The starting design is a nanobody of 119 residues, modelled against an SMI1 / KNR4 family protein from Eubacteriales. All structures and outcomes here are computed predictions, not measurements.

Target sequence: MNESILEILKKMDKETPATKIMIEKVEKEWNISLPCEYKQLILFSNGIEGPIGKANYLSIWPINELIELNQEYAVDEFLPGIKYFGSDGGDMAYGFEFDHDRTTIIEIPFDSINKEEVKKYGESFFEFLIENNK

Starting design: QVQLVESGGGLVQAGGSLRLSCAASGYTDSIDAMGWYRQAPGKERELVAGIGRSRWSKYYADSVKGRFTISRDNAKNTVYLQMNSLKPEDTAVYYCAASESIGWTNAYWGQGTQVTVSS

The predicted pose of the binder on its target:
Amino acid sequence: MNESILEILKKMDKETPATKIMIEKVEKEWNISLPCEYKQLILFSNGIEGPIGKANYLSIWPINELIELNQEYAVDEFLPGIKYFGSDGGDMAYGFEFDHDRTTIIEIPFDSINKEEVKKYGESFFEFLIENNK
Amino acid sequence: QVQLVESGGGLVQAGGSLRLSCAASGYTDSIDAMGWYRQAPGKERELVAGIGRSRWSKYYADSVKGRFTISRDNAKNTVYLQMNSLKPEDTAVYYCAASESIGWTNAYWGQGTQVTVSS
Repeated sequence: MNESILEILKKMDKETPATKIMIEKVEKEWNISLPCEYKQLILFSNGIEGPIGKANYLSIWPINELIELNQEYAVDEFLPGIKYFGSDGGDMAYGFEFDHDRTTIIEIPFDSINKEEVKKYGESFFEFLIENNK
Repeated sequence: QVQLVESGGGLVQAGGSLRLSCAASGYTDSIDAMGWYRQAPGKERELVAGIGRSRWSKYYADSVKGRFTISRDNAKNTVYLQMNSLKPEDTAVYYCAASESIGWTNAYWGQGTQVTVSS
């Protein structure tokens, strides 16, 4: 990971890194490819949370809890093609939207029952982090 | 039936800290979420912080993000609220709550603990 991303994560609470096998298990179970930049973060810290930017909070969930957490929030039932990976510590979930070969970073309220409230951040996980750090 | 017992409230000066605890007892196996609401005089009760079975399933109201930290000890069926950098606006009765859903439908309530923040 580059120096600018490491600086963003500096004040956040970190965890033991994931293994490649842990990531591959989720990719196989969901039959998807996770973004490379996201995998770099998870291989650095398997979950991370804390203050980010001027007044924001970010929680990125550990890879080994993603499947269970998406089940707890009933994501597949209401939001086909989306998988949550974290939250703003409040009302907003962060997720990936998988559409053919494209994966988009998105934000949506936890209480949404359809995709109408999706806000798209783009395809770069590191740009999503930079935007949250503002 | 679930019973919730709060502790840790009190009087503190602005900028200070308090730690609230809430122990759940009874038929707790169905509880998916625990947390804290607060009610100031003349105001509606608001959700301050919540936590699911996983410590990664957390919620904070915007007014407390960065200052308050929720945690849960599943072995003790106890939830904690660490309240730092307290402001007079945080003065309220704080109620422990527990819910059978992460969406906070059908909650159980404690009797409340007073937090008073003086300037």

Numbering is sequential along each chain, with no antibody scheme applied. The binder meets an acidic surface mainly through its CDR2 loop. Its W56 lies among target E15, G47, I48, E49, I60, W61 and P62, with a backbone hydrogen bond to W61. On either side, R55 forms salt bridges with target E15 and E49, and K58 with E49. Binder S54 and S57 hydrogen-bond to target E65 and Y73 respectively, and Y59 rests on target G90. In the framework, Y60 pairs backbones with target G89, and K65 hydrogen-bonds to the backbone of target D88. CDR3 contributes I102, against target Y73. Each variant is made from, and compared with, the best design so far, called the working design.

What S54->D/R55->K/S57->Q/Y59->F does is reduce predicted binding. D54 puts a negative charge beside target E65, where serine made a hydrogen bond, and K55 keeps the bridge to target E15 but not E49. Q57 trades target Y73 for L69 and E72, while F59 stays on G90, and binder I102 loses Y73. Charge repulsion is a plausible cause, though no change is isolated. The starting design stays.

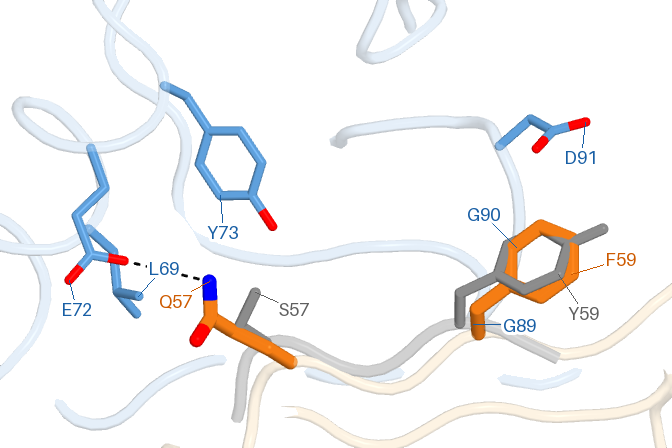
Binder changes S57->Q/Y59->F, with old side chains gray and new ones orange, beside target L69, E72, Y73 and G90 in blue. Throughout, dashed lines are the polar contacts of just the one model drawn; the text follows the consensus of the predictions, so the two can differ.

The G103->F variant is predicted to bind more tightly than the working design. Glycine has no side chain and makes no steady contact here, whereas the new ring reaches from CDR3 to target Y73 and D111. The added packing probably outweighs the loss of the bridge between binder R55 and target E49. F103 is carried forward.

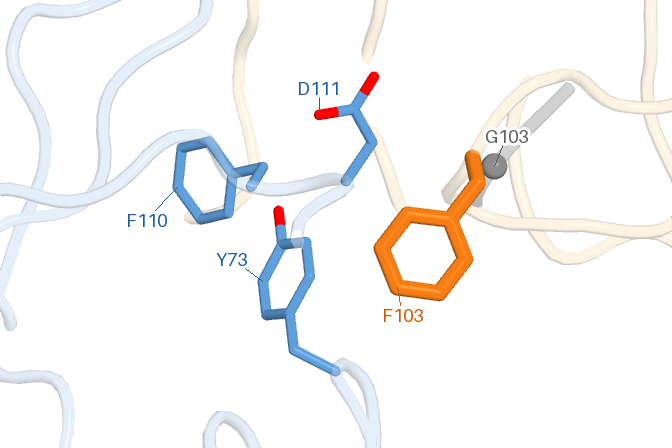
G103->F beside target Y73, F110 and D111.

S54->Q/K58->Q/Y59->H/I102->Y is, by prediction, a large regression from the working design. The old residues touch target E65, E49, G90, E72 and Y73, and neutral glutamine cannot replace the salt bridge of K58. The variant cannot be placed reliably, however, so no new contacts show which change matters. It is dropped.

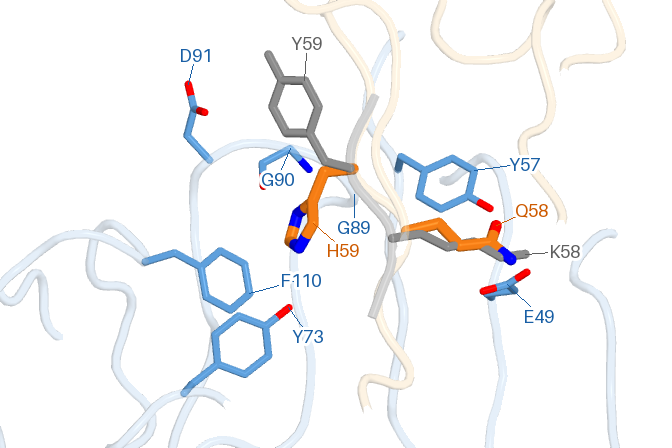
K58->Q/Y59->H laid onto the earlier design's pose, near target E49, Y57, G90 and D91.

What S54->K does is weaken modelled binding. Lysine gives up the hydrogen bond to target E65, lies against E68 and L69, and forms a salt bridge with E68, while binder S57 switches from target Y73 to E72. These contacts look reasonable and do not explain the result, a reminder that opposite charges guarantee no gain. Serine stays.

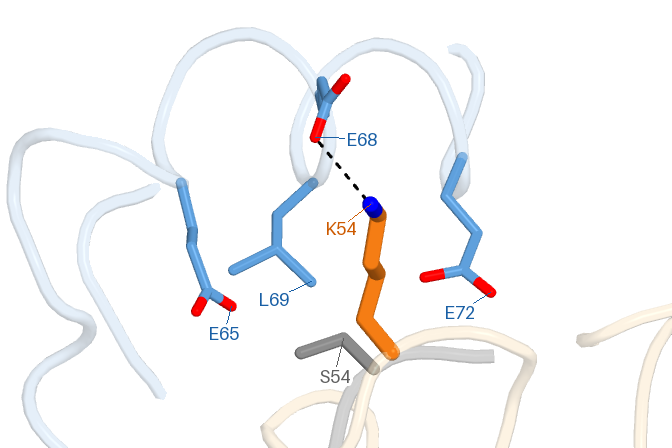
S54->K beside target E65, E68, L69 and E72.

The S54->A variant is expected to bind more tightly than the working design. Alanine also gives up the hydrogen bond to target E65 and sits against E68 and L69, but its backbone bonds to E72 as well. Binder S57 moves its hydrogen bond to E72, and R55 exchanges target E15 for E65. A compact side chain may let the loop settle against this helix. A54 joins F103 in the working design.

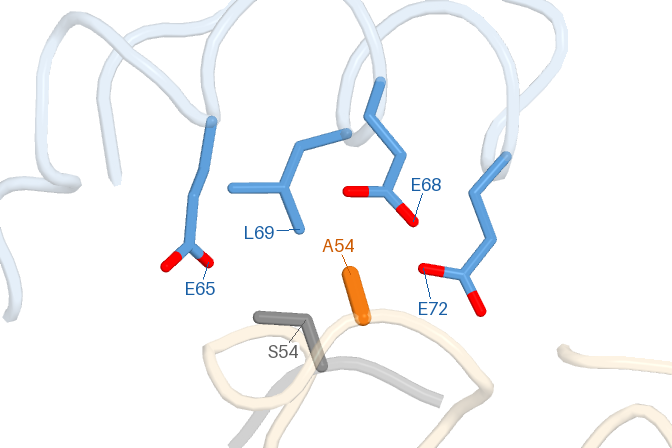
S54->A beside target E65, E68, L69 and E72.

G52->P/A54->L/R55->I/S57->D comes out as a large predicted step backward. No dependable pose emerges, so any explanation is tentative. The changes remove the arginine paired with target E65 and put an acid where S57 bonds to target E72, while proline and leucine could distort or crowd the loop. None is kept.

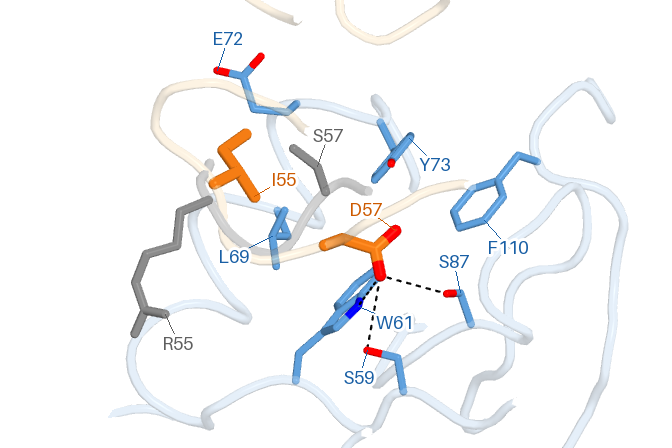
R55->I/S57->D with target W61, L69, E72 and Y73.

The effect of G52->Q/R53->K/I102->V/F103->M is to cut predicted binding sharply. In the working design, G52 grazes target E72, the backbone of R53 bonds to it, and I102 and F103 together cover target E72, Y73, F110 and D111. Both loops are altered at once and the resulting placement is uncertain, so the cause is unresolved. The variant is set aside.

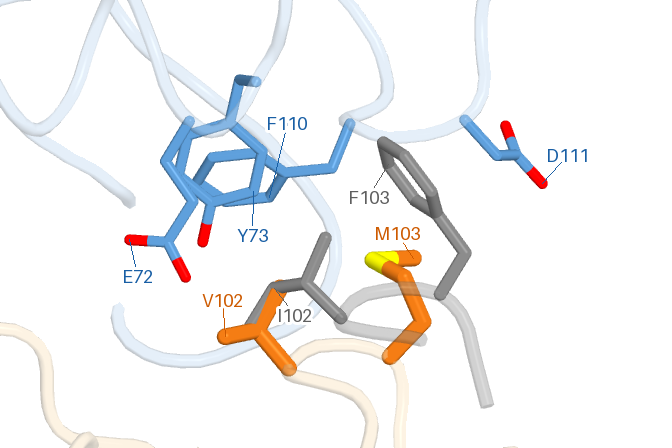
I102->V/F103->M with target E72, Y73, F110 and D111.

The Y59->H variant is computed to bind about as tightly as the working design. Histidine rests on target G90 just as tyrosine does. Glycine leaves its backbone exposed, and either flat ring seems able to cover it. The working design keeps Y59.

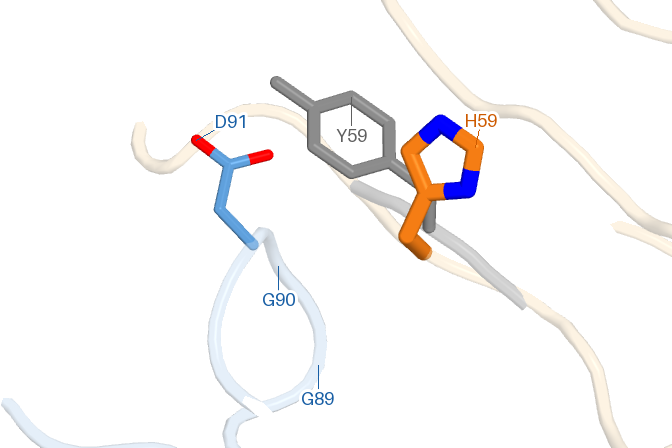
Y59->H beside target G89, G90 and D91.

For A54->V/W56->R/Y59->W/F103->I, the prediction is a steep decline, with no trustworthy pose. Arginine replaces the broad ring lying against target W61, P62 and their neighbours, and branched side chains arrive at binder positions 54 and 103. Any of these, or the larger ring at 59, could spoil the fit. The working design stands.

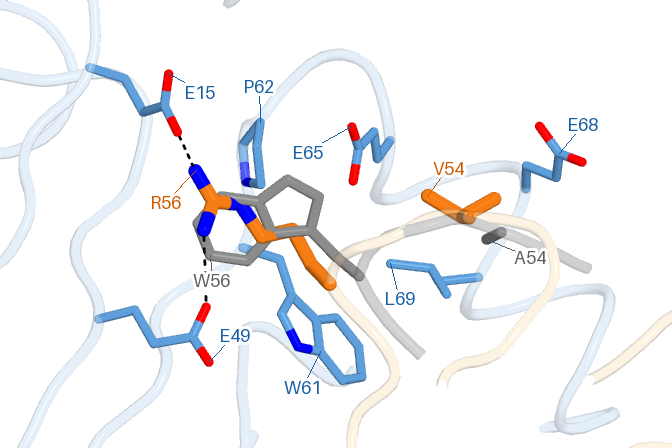
A54->V/W56->R with target E49, W61, P62, E65, E68 and L69.

What A54->N/W56->F/Y59->H/F103->L does is boost predicted binding. N54 retains alanine's packing and backbone bond and adds hydrogen bonds to target E65 and E68, as suits an amide that can donate to carboxylates. F56 covers less than tryptophan did, touching target P62 and E65, but preserves the backbone bond to W61. H59 now bonds to the backbone of target G90 and also touches D91. L103 keeps target F110 and D111 while releasing Y73, and binder R55 loses its bridge to E65. The new hydrogen bonds may drive the gain, but this variant cannot apportion credit. All four changes are carried forward.

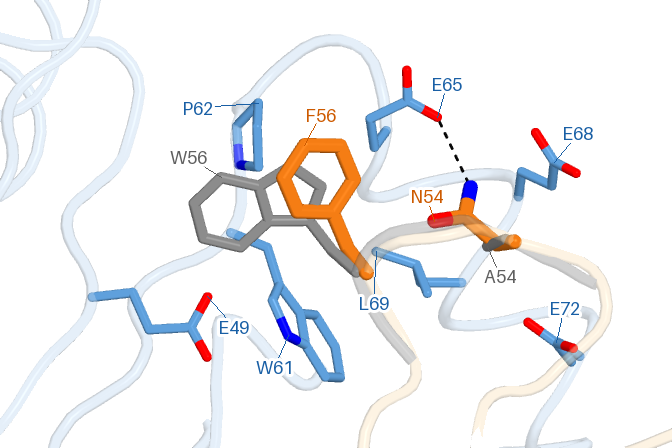
A54->N/W56->F with target W61, P62, E65, E68, L69 and E72.

The N54->S variant is predicted to bind far less tightly than the working design. Serine holds only the hydrogen bond to target E65, losing E68, L69 and E72. The effect spreads: binder R53 and S57 lose their bonds to E72, and L103 leaves target D111. This single change suggests that asparagine helps seat the whole loop, and N54 stays.

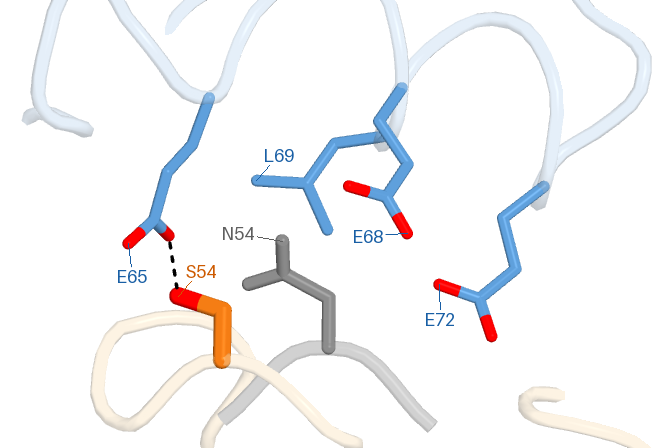
N54->S beside target E65, E68, L69 and E72.

R53->N brings essentially no change in modelled binding. This position bonds to target E72 through its backbone, which asparagine supplies just as well, so the positive charge appears to add little. R53 remains in the working design.

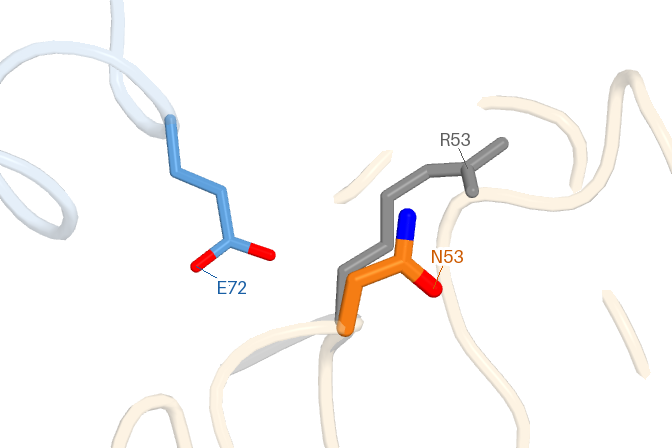
R53->N beside target E72.

What G52->N/N54->G/F56->L/S57->F does is greatly reduce expected binding. Glycine removes the amide serving target E65 and E68, phenylalanine removes the hydroxyl serving E72, and leucine replaces the ring on target P62. These are plausible liabilities, but without a reliable pose they cannot be separated from each other or from the change at 52. The variant is dropped.

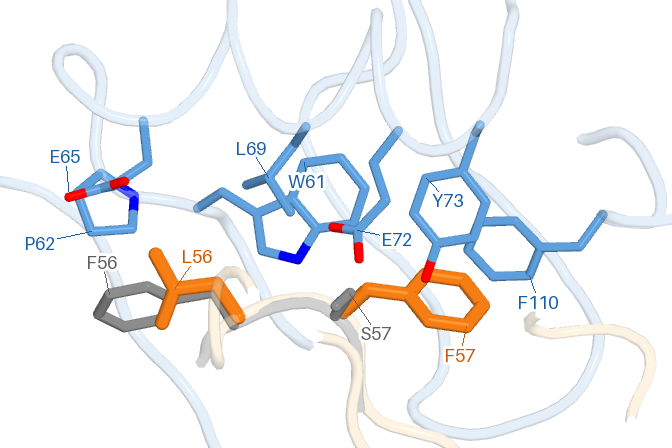
F56->L/S57->F laid onto the earlier design's pose, near target W61, P62, E65, E72 and Y73.

The K58->R variant roughly matches the working design in predicted binding. Arginine forms the same salt bridge with target E49 as lysine, suggesting that either basic side chain can do this job. K58 is retained.

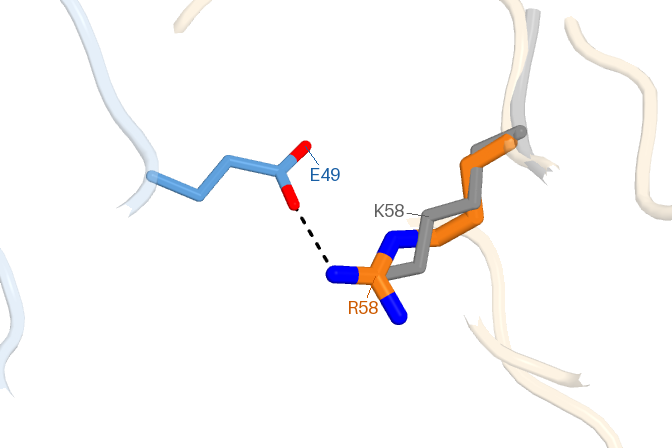
K58->R beside target E49.

G52->A is a predicted regression. Glycine only brushes target E72 and alanine makes no steady contact, so the differences lie with the neighbours. Binder R53 and S57 lose their bonds to E72, S57 turns to target W61 and Y73, and N54 no longer lies against target E68. Glycine probably allows a close approach or a backbone shape that even a methyl group disturbs. G52 stays.

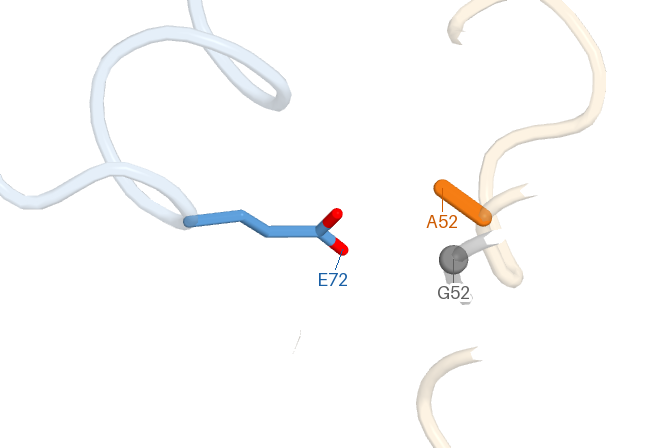
G52->A beside target E72.

The effect of D32->R/N54->H/S57->L/I102->L is a large fall in computed binding, and the pose shifts. R32, in CDR1, bridges to target E68, H54 moves to target E15 and P62, L57 lies on target W61 and L69, and L102 meets target E72. Binder R55 gains bridges to target D13 and E15, but R53 and F56 lose their backbone bonds to target E72 and W61. The new charge pairs apparently cannot make up for the lost seating along the helix. None of these changes is kept.

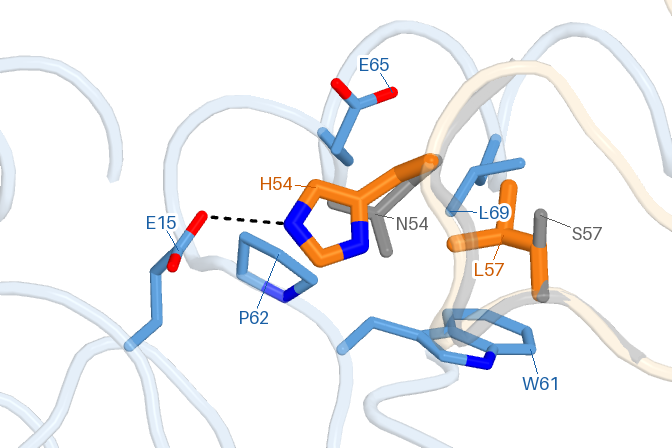
N54->H/S57->L with the old binder laid onto the new pose, near target E15, W61, P62, E65 and L69.

The best design overall carries S54->N/W56->F/Y59->H/G103->L relative to the start. It is predicted to bind far better than the starting design, and its interface is modelled with confidence.

Final design: QVQLVESGGGLVQAGGSLRLSCAASGYTDSIDAMGWYRQAPGKERELVAGIGRNRFSKHYADSVKGRFTISRDNAKNTVYLQMNSLKPEDTAVYYCAASESILWTNAYWGQGTQVTVSS

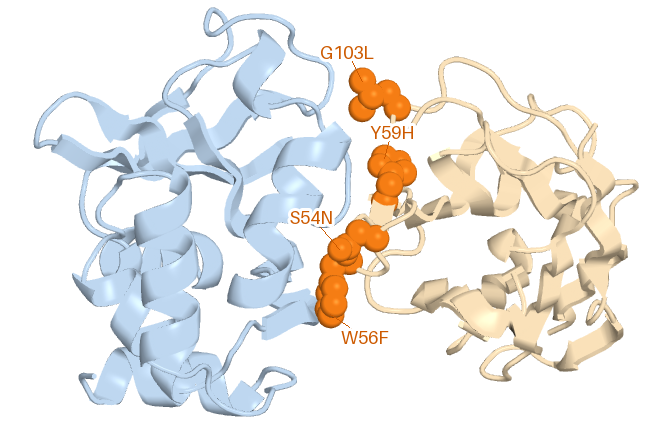
The whole final complex, with the target pale blue, the binder pale orange and side chains that differ from the start as orange spheres.

For this target, the predictions favor a CDR2 loop seated closely along the helix bearing E65, E68, L69 and E72. On the binder, that means glycine at 52, asparagine at 54 to bond with the glutamates, and a backbone at 53 and 54 that can reach target E72. Alanine at 54 also beats serine, while lysine does worse. The small hydroxyl of S57 fits this network, though it is only ever replaced alongside other changes.

Around that core, the favored binder has an aromatic ring at 56 against target P62, lysine or arginine at 58 for target E49, and a flat ring such as histidine or tyrosine at 59 over target G90. Framework Y60 and K65 hold the target's D88 and G89 loop. In CDR3, hydrophobic I102 covers target Y73, and a sizeable nonpolar side chain at 103, leucine or phenylalanine, reaches target F110 and D111.

The predictions argue against added bulk at binder position 52 and against serine or lysine at 54. Less certainly, because the evidence comes from combined changes, they disfavor acids or bulky side chains at 54 and 57 and the loss of the ring at 56. Acidic as this surface is, the modelled gains come with close packing and neutral hydrogen-bond donors rather than with extra positive charge.